User: The target is a class F sortase from Kribbella, possibly a single domain of it: MLLPQIAVSAQVIPIAADGGILTPPSNPRAVGWWSAGAQPGARIGSAVMTAHTVHTGGGAFDDLDKLRPGALVTVITSTGRITYVVTSMTNYPKQSLAKHATELFDQTTSGRLVLVTCEDWNGKVYLSNAVALAEPVR

The starting binder is a nanobody: QVQLVESGGGLVQAGGSLRLSCAASRSKYRIFINGWYRQAPGKQRELVADILLDGSTNYADSVKGRFTIARDNAKNTAYLQMNSLKPEDTAVYYCNAVATGGIPLGLWGQGTQVTVSS

A model of the two together, with the target as the first chain:
Amino acid sequence: MLLPQIAVSAQVIPIAADGGILTPPSNPRAVGWWSAGAQPGARIGSAVMTAHTVHTGGGAFDDLDKLRPGALVTVITSTGRITYVVTSMTNYPKQSLAKHATELFDQTTSGRLVLVTCEDWNGKVYLSNAVALAEPVR
Amino acid sequence: QVQLVESGGGLVQAGGSLRLSCAASRSKYRIFINGWYRQAPGKQRELVADILLDGSTNYADSVKGRFTIARDNAKNTAYLQMNSLKPEDTAVYYCNAVATGGIPLGLWGQGTQVTVSS
């Protein structure tokens, strides 16, 4: 995965949900793709990808919240390259994301990419999530 | 493994009361029930009441003063007390939950039908 606007070049690995909870890869520099959802480049459904934010640095999605509409995202697969354009960037307080999960991870939409941060617990209040929606460039 | 089971729905006359319950199964994740939503036929799912991690509550304007949300963290259960029910409260009621340490992909129960007859 390439996100030039925020200088990201990360390996994408398949991940599975457990009990309806999707946990990013233990390697904070890797991006996880929800393998039960749409594949990158699918004509229908949301390809969902998540990675850590790490307050000390080294998380693949540390700067995801700095993406703006119009930014390009490239996913390199074994069959080629898929380029997306970011259409929205939204920050969800921790409980707010859960209220929107059905919409954000909907597998019946036209094909799109959904990038979501997973912040670690900071010992105080709660985690927030930045969510970028991106559509394929045609 | 996380399952949410709603109960307490049914048919009730206008002006009546119902108490909904939502129970979450045990999980390796820390689960807390976020709130209650409802969906009438042909309408979008709407918030009825939520209860945040700090215990603060929020209600839709249409139910304020009639509905009360409570959470029992020891039983991993939430309740919605519905008083002074009206025909416009007729809907399928869903509970929702969140978990720490991951991205929830949609932790919803299957819903319980509430029907309020005039």
């Amino acid at each position: 995965m390439l996100l030039p606007q925020i200088a990201v070049s990360a390996q994408v690995i398949p991940i599975a949900a457990d009990g309806g909870i999707l946990t990013p890869p233990s390697n904070p520099r890797a991006v996880g793709w929800w393998s039960a959802g749409a594949q990158p480049g699918a004509r229908i459904g949301s390809a969902v990808m998540t990675a850590h934010t790490v307050h000390t640095g080294g998380g693949a999605f540390d700067d995801l919240d700095k993406l703006r509409p119009g930014a390009l995202v490239t996913v390199i697969t074994s069959t080629g390259r898929i380029t997306y354009v970011v259409t929205s960037m939204t920050n969800y307080p921790k409980q707010s994301l859960a209220k929107h999960a059905t919409e954000l991870f909907d597998q019946t939409t036209s094909g799109r990419l959904v990038l979501v941060t997973c912040e670690d617990w900071n010992g105080k209040v709660y985690l927030s999530n930045a969510v970028a929606l991106a559509e394929p460039v045609r | 493994q996380v399952q949410l089971v709603e109960s307490g729905g049914g048919l009730v006359q206008a002006g009546g009361s119902l108490r909904l319950s939502c129970a979450a199964s045990r999980s390796k994740y820390r689960i807390f029930i976020n709130g209650w939503y409802r969906q009438a036929p042909g309408k979008q799912r709407e918030l009825v009441a939520d209860i945040l991690l700090d215990g603060s509550t929020n209600y839709a304007d249409s139910v304020k003063g009639r509905f009360t949300i409570a959470r029992d963290n020891a039983k991993n259960t939430a309740y919605l007390q519905m008083n002074s029910l009206k025909p416009e409260d007729t809907a399928v009621y869903y509970c929702n939950a969140v978990a720490t340490g991951g991205i929830p992909l949609g932790l919803w129960g299957q819903g319980t039908q509430v029907t309020v007859s005039s």

Where do they meet?

Reply: The nanobody's CDR3 lies between a target loop, around Gly20 to Leu22, and a helical stretch, around Leu97 to Phe105, reaching strand residues such as Trp34 and Val116. Numbering runs sequentially along each chain, without an antibody scheme. The structures are computer models and the binding effects are predicted from them, so nothing here is measured.

User: What does Lys28Arg + Tyr29Phe + Pro104Lys do? In CDR1, Lys28 forms a salt bridge with target Asp18, and Tyr29 lies against target Asp18 and Ile21. CDR3's Pro104 meets target Ala98.

Reply: Predicted affinity falls. No reliable pose emerges, so the three substitutions cannot be told apart.

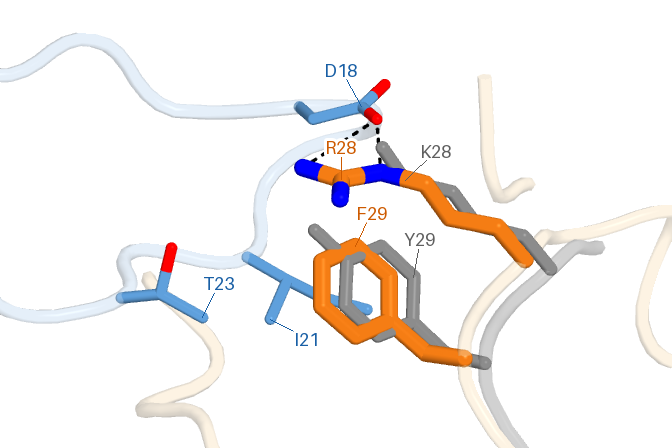
Tyr29Phe and Lys28Arg near target Asp18, Ile21 and Thr23, with old side chains gray, new ones orange and target residues blue. Dashes in these pictures mark polar contacts in a single prediction; the description keeps to bonds found in a majority of the models.

User: And Ile33Val + Gly101Glu + Leu105Ile? CDR1's Ile33 has no steady contact. In CDR3, Gly101 grazes target Thr23, while Leu105 rests on target Leu22, Trp34 and Phe105 and shares a backbone hydrogen bond with Gly20.

Reply: This is expected to be a stronger binder and becomes the baseline. Ile105 keeps those contacts and adds target Val48, while Val33 and Glu101 only brush the target. The pose shifts, bringing binder Phe32 onto target Ala98 and Lys99 but breaking polar links to target Gln95 and Lys99. Better hydrophobic packing may explain it, though no single substitution can take the credit.

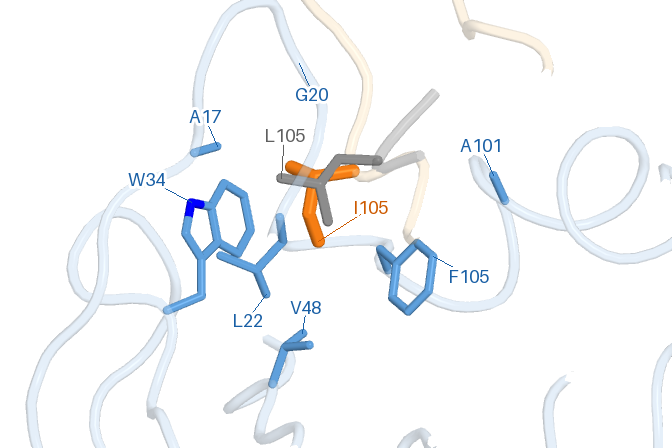
Leu105Ile among target Leu22, Trp34, Val48 and Phe105.

User: CDR1's Arg30 makes no steady contact. What about Arg30Pro?

Reply: A large predicted loss follows, with no dependable pose. Contacts don't explain it, but proline may force a backbone shape that CDR1 cannot accommodate.

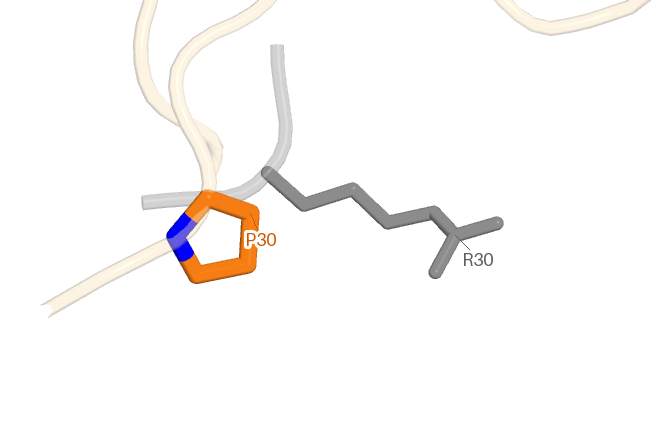
Arg30Pro, overlaid on the baseline pose, with no target residue close enough to draw.

User: Take Ile105Ser + Gly106Lys + Leu107Phe in CDR3. Ile105 fills the hydrophobic patch, Gly106 has a backbone hydrogen bond with target Gly20, and Leu107 covers target Gly19 and Gly20.

Reply: It is far inferior by the score, and its placement is uncertain. A small polar serine probably leaves the patch unfilled, though the two bulkier neighbors could also interfere.

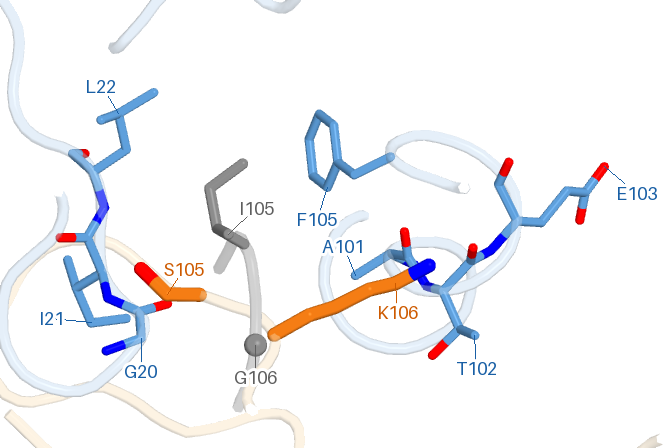
Ile105Ser and Gly106Lys, overlaid on the baseline pose, near target Gly20, Leu22 and Phe105.

User: Binder Tyr29 now lies against target Gly19 and Ile21. How does Tyr29Asp fare?

Reply: Predicted affinity falls sharply, and no convincing pose remains. Aspartate is probably too short to cover target Ile21, and it brings negative charge near target Asp18.

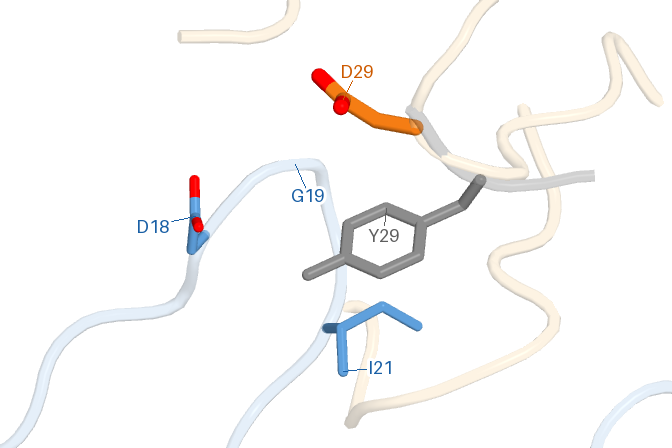
Tyr29Asp, overlaid on the baseline pose, beside target Asp18, Gly19 and Ile21.

User: What about Gly106Pro, at the CDR3 glycine that bonds to target Gly20?

Reply: That is a predicted gain, and the new baseline. The hydrogen bond goes, but the proline ring settles against target Ala101, Thr102 and Phe105, and binder Ile105 also reaches target Ala17. Added nonpolar contact, perhaps with a stiffer loop, seems to outweigh the lost bond.

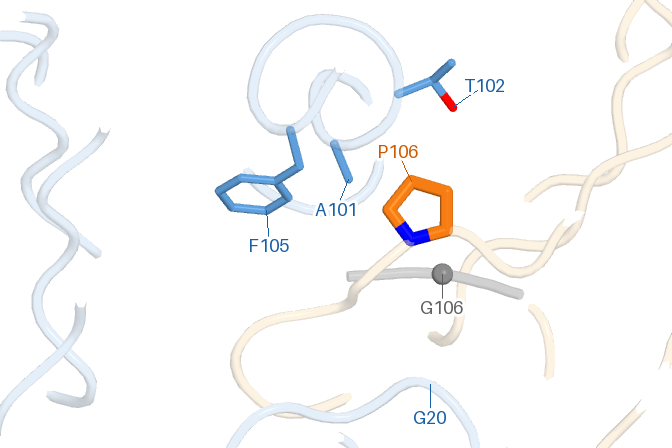
Gly106Pro with target Gly20, Ala101, Thr102 and Phe105.

User: Consider Tyr29Arg + Leu52Val. Tyr29 still contacts target Gly19 and Ile21, and CDR2's Leu52 skims target Lys99.

Reply: Predicted affinity is essentially unchanged, so the baseline stays. Arg29 lies along target Ile21 and hydrogen-bonds to the backbone of Asp18 and Gly19, while Val52 has no steady contact. Arginine's long stem apparently substitutes for the ring in a way aspartate cannot.

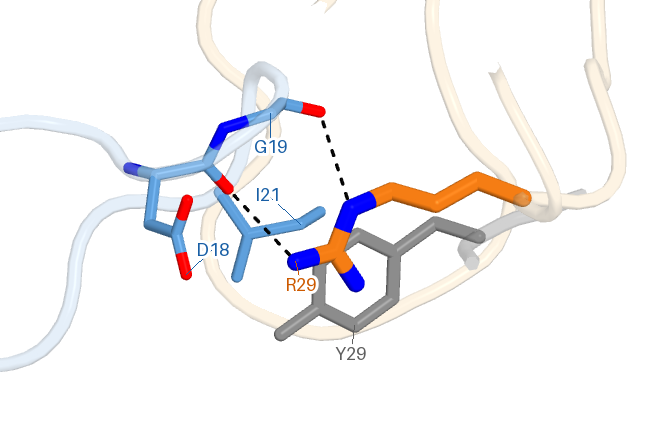
Tyr29Arg beside target Asp18, Gly19 and Ile21.

User: And Phe32Ala + Ala99Leu? CDR1's Phe32 rests on target Ala98 and Lys99, and CDR3's Ala99 on target Ile21.

Reply: The pair is superior by the score and is carried forward. Ala32 only grazes target Ala98, but Leu99 covers both Gly20 and Ile21 of the target, and binder Val98 gains target Ala101. Leucine may fill space beside the loop while the smaller alanine lets the helix sit closer, but neither is tested alone.

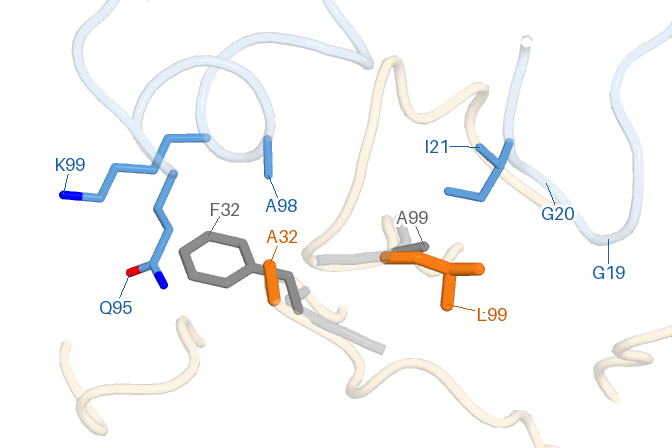
Ala99Leu and Phe32Ala with target Gly20, Ile21, Ala98 and Lys99.

User: At the base of CDR3, Asn96 hydrogen-bonds to target Thr102. What does Asn96Gly do?

Reply: It is expected to be a much weaker binder. That bond disappears, as does a salt bridge between framework Arg45 and target Asp106. The asparagine likely helps hold this edge of the interface in position.

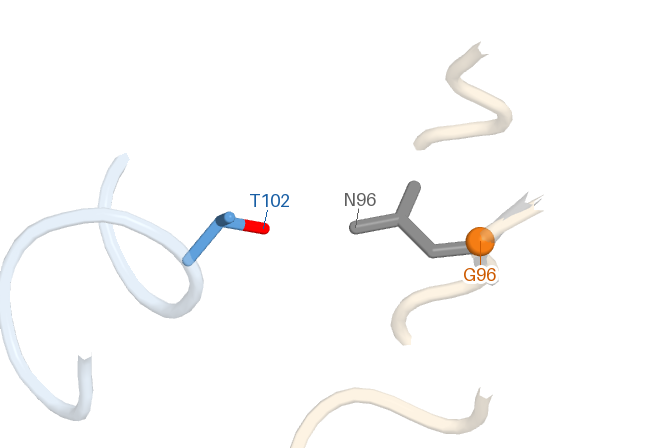
Asn96Gly opposite target Thr102.

User: How about Gly102Ile + Pro106Thr in CDR3? Gly102 lightly touches target Ile21 and Leu97, and Pro106 sits against the helix.

Reply: The predicted loss is large, with no trustworthy pose. Isoleucine may crowd a tight turn, or threonine may forfeit the proline's fit.

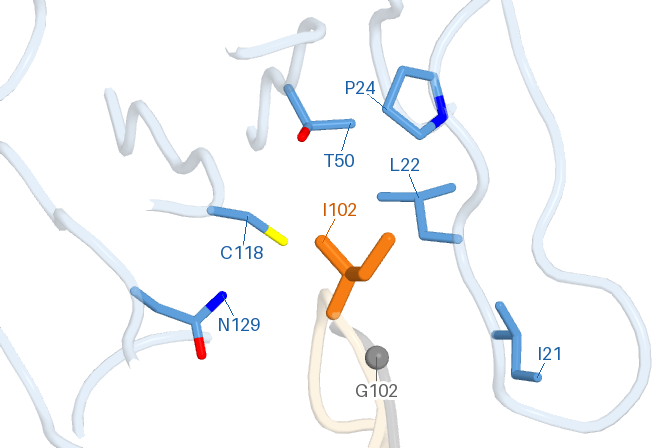
Gly102Ile near target Ile21, Leu22, Thr50 and Cys118.

User: Try Leu99Asp + Ile103Val. Leu99 covers target Gly20 and Ile21. CDR3's Ile103 has a backbone hydrogen bond with target Leu22 and nestles among Leu22, Thr50, Phe105, Val116 and Cys118.

Reply: Predicted affinity falls. Asp99 loses target Gly20, and Val103 keeps the hydrogen bond but no longer reaches target Thr50. An underfilled pocket and a charge against a nonpolar surface could each contribute.

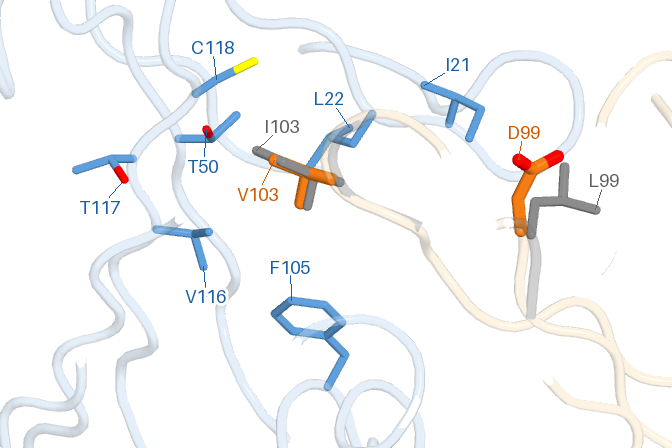
Ile103Val and Leu99Asp with target Ile21, Leu22, Thr50, Phe105 and Val116.

User: What of Lys28Glu + Thr100Ser, in CDR1 and CDR3? Neither residue has a steady contact in the baseline.

Reply: The design is about level by the score and is not kept. Neither replacement engages the target, which probably explains why even a charge reversal is tolerated.

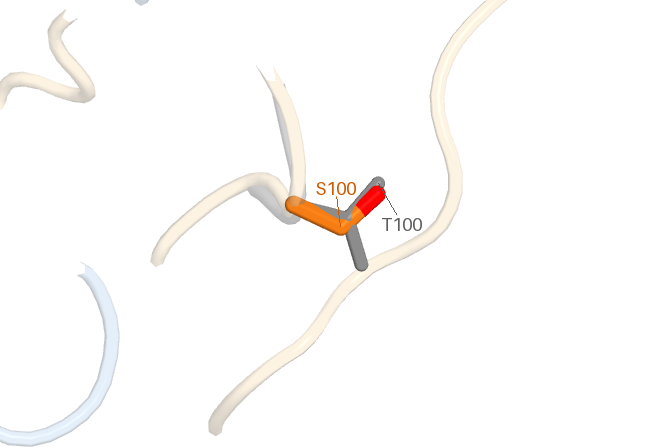
Thr100Ser, with no target residue within drawing range.

User: And Lys28Glu + Ser56Ile + Thr100Ser? CDR2's Ser56 also lacks a steady contact.

Reply: Again, there is no clear predicted change. Ser100 brushes target Gln95 and the others stay clear, so the added isoleucine seems to have nothing to bury itself against.

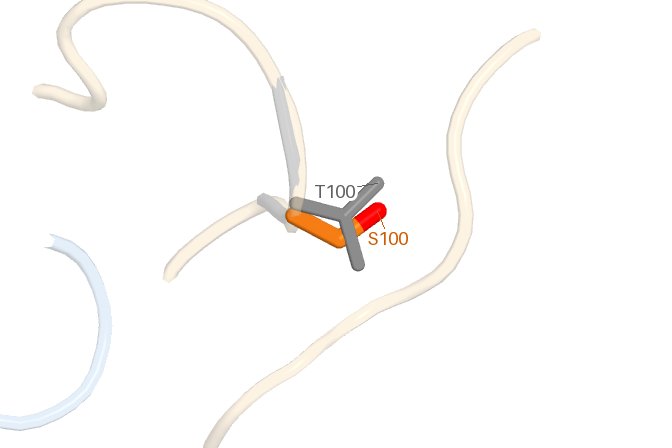
Thr100Ser in the triple substitution, with no target residue near enough to show.

User: What about Leu99Tyr + Ile105Tyr? Leu99 lies on the target loop. Ile105 contacts target Ala17, Leu22, Trp34 and Phe105 and bonds to the Gly20 backbone.

Reply: Predicted affinity drops steeply. Both tyrosines keep the same packing partners, but position 105 loses its backbone hydrogen bond. The larger rings may push CDR3 away from the target loop.

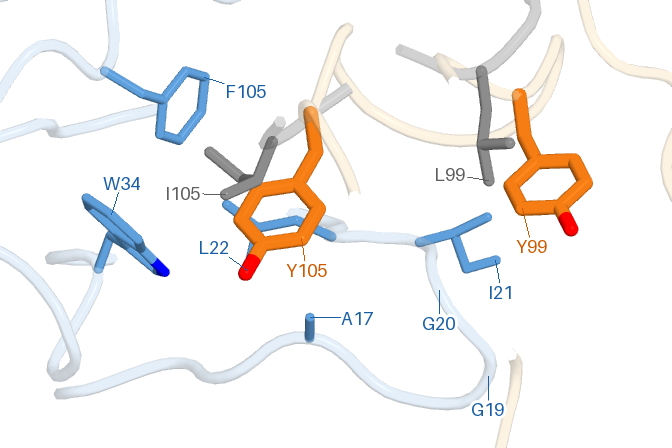
Ile105Tyr and Leu99Tyr with target Gly20, Ile21, Leu22, Trp34 and Phe105.

User: How does Asn96Tyr + Pro106Asn compare? Asn96 bonds to target Thr102, and Pro106 meets target Ala101, Thr102 and Phe105.

Reply: It is far inferior by the score and has no settled pose. Both residues facing target Thr102 change, so either a bulky ring at 96 or a polar amide at 106 could be responsible.

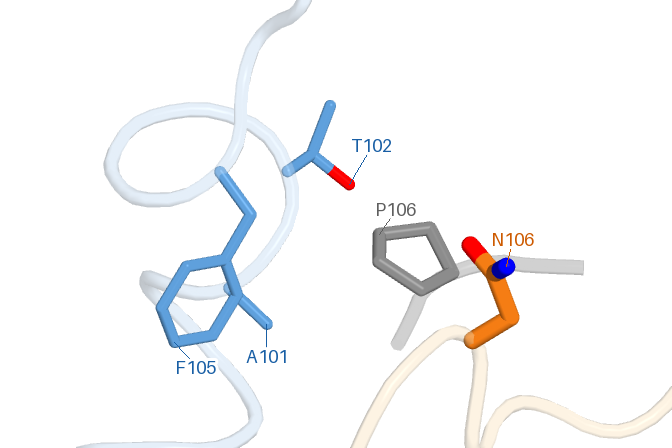
Pro106Asn beside target Ala101, Thr102 and Phe105.

User: And Lys28Glu + Glu101Gly? Lys28 has no steady partner, and Glu101 just grazes target Ile21.

Reply: Predicted affinity holds roughly steady, and the baseline stands. Gly101 makes the same light touch, though binder Leu99 loses target Gly20. This suggests the glutamate contributes little.

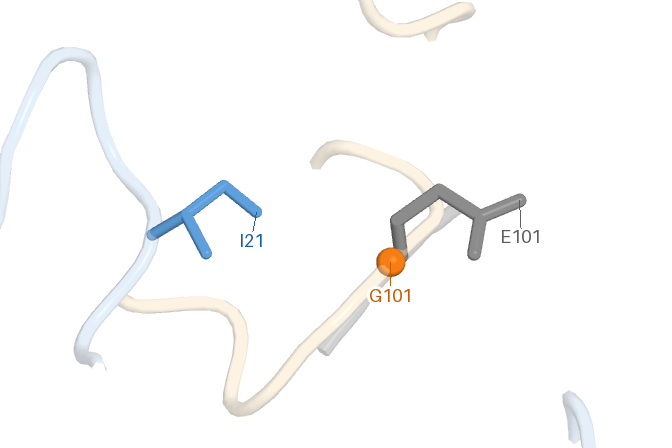
Glu101Gly next to target Ile21.

User: Consider Pro104Glu + Leu107Ala. Pro104 sits on target Leu97 and Ala98, and Leu107 on target Gly20.

Reply: Expect a much weaker binder, with no reliable pose. Glutamate is probably a poor match for that nonpolar helix face, and alanine may leave the loop uncovered.

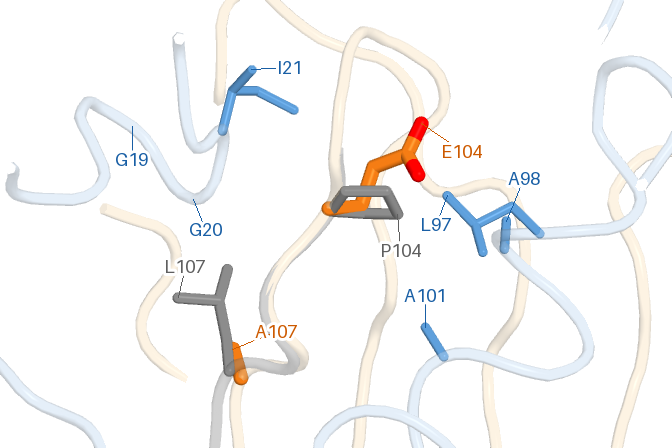
Pro104Glu and Leu107Ala with target Gly20, Leu97 and Ala98.

User: What about Ala32Arg + Val98Ile + Pro104Gln? Ala32 skims target Ala98, CDR3's Val98 contacts target Ala98 and Ala101, and Pro104 meets target Leu97 and Ala98.

Reply: This is a large predicted loss, and the pose is unresolved. Three larger side chains may crowd the helix. Every design replacing Pro104 does worse, but each also has other substitutions.

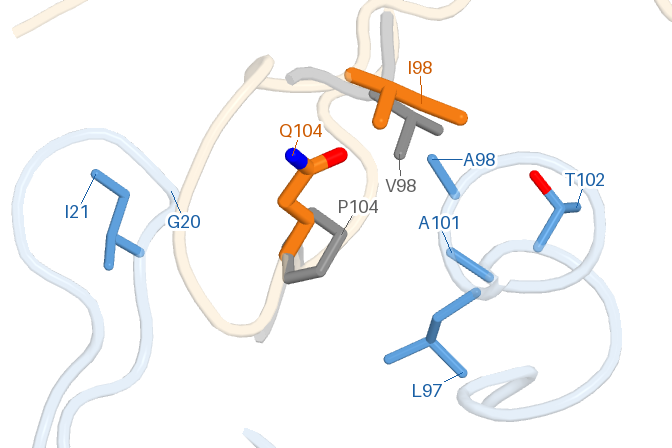
Pro104Gln and Val98Ile near target Leu97, Ala98 and Ala101.

User: Which design is best overall, and what does this target want?

Reply: The best carries Phe32Ala + Ile33Val + Ala99Leu + Gly101Glu + Leu105Ile + Gly106Pro. It is far superior to the start by the score, with a confidently modelled interface.

Its sequence is: QVQLVESGGGLVQAGGSLRLSCAASRSKYRIAVNGWYRQAPGKQRELVADILLDGSTNYADSVKGRFTIARDNAKNTAYLQMNSLKPEDTAVYYCNAVLTEGIPIPLWGQGTQVTVSS

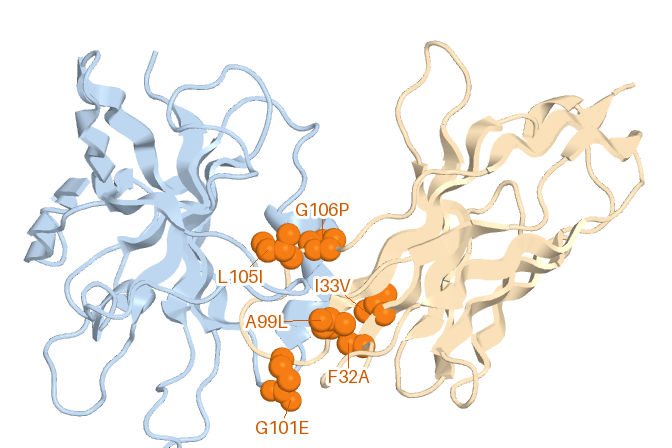
The final complex, with the target pale blue, the binder pale orange and the changed side chains as orange spheres.

The predictions favor a hydrophobic CDR3 held to the target loop by backbone hydrogen bonds, from binder Ile103 to target Leu22 and from binder Ile105 to target Gly20. Those aliphatic side chains fill the surface around target Leu22, Trp34, Phe105 and Val116. On the binder, they also favor prolines at 104 and 106 and a compact Val98 against the helix, leucines at 99 and 107 over the loop, and a long side chain such as tyrosine or arginine at 29. Binder Asn96 and Arg45 supply polar links to target Thr102 and Asp106.

The predictions disfavor aspartate at binder position 29, proline at 30 and glycine at 96. Designs with several substitutions also argue, less directly, against polar or oversized residues in the CDR3 core. Binder positions 28, 56, 100 and 101 appear tolerant of the changes tried.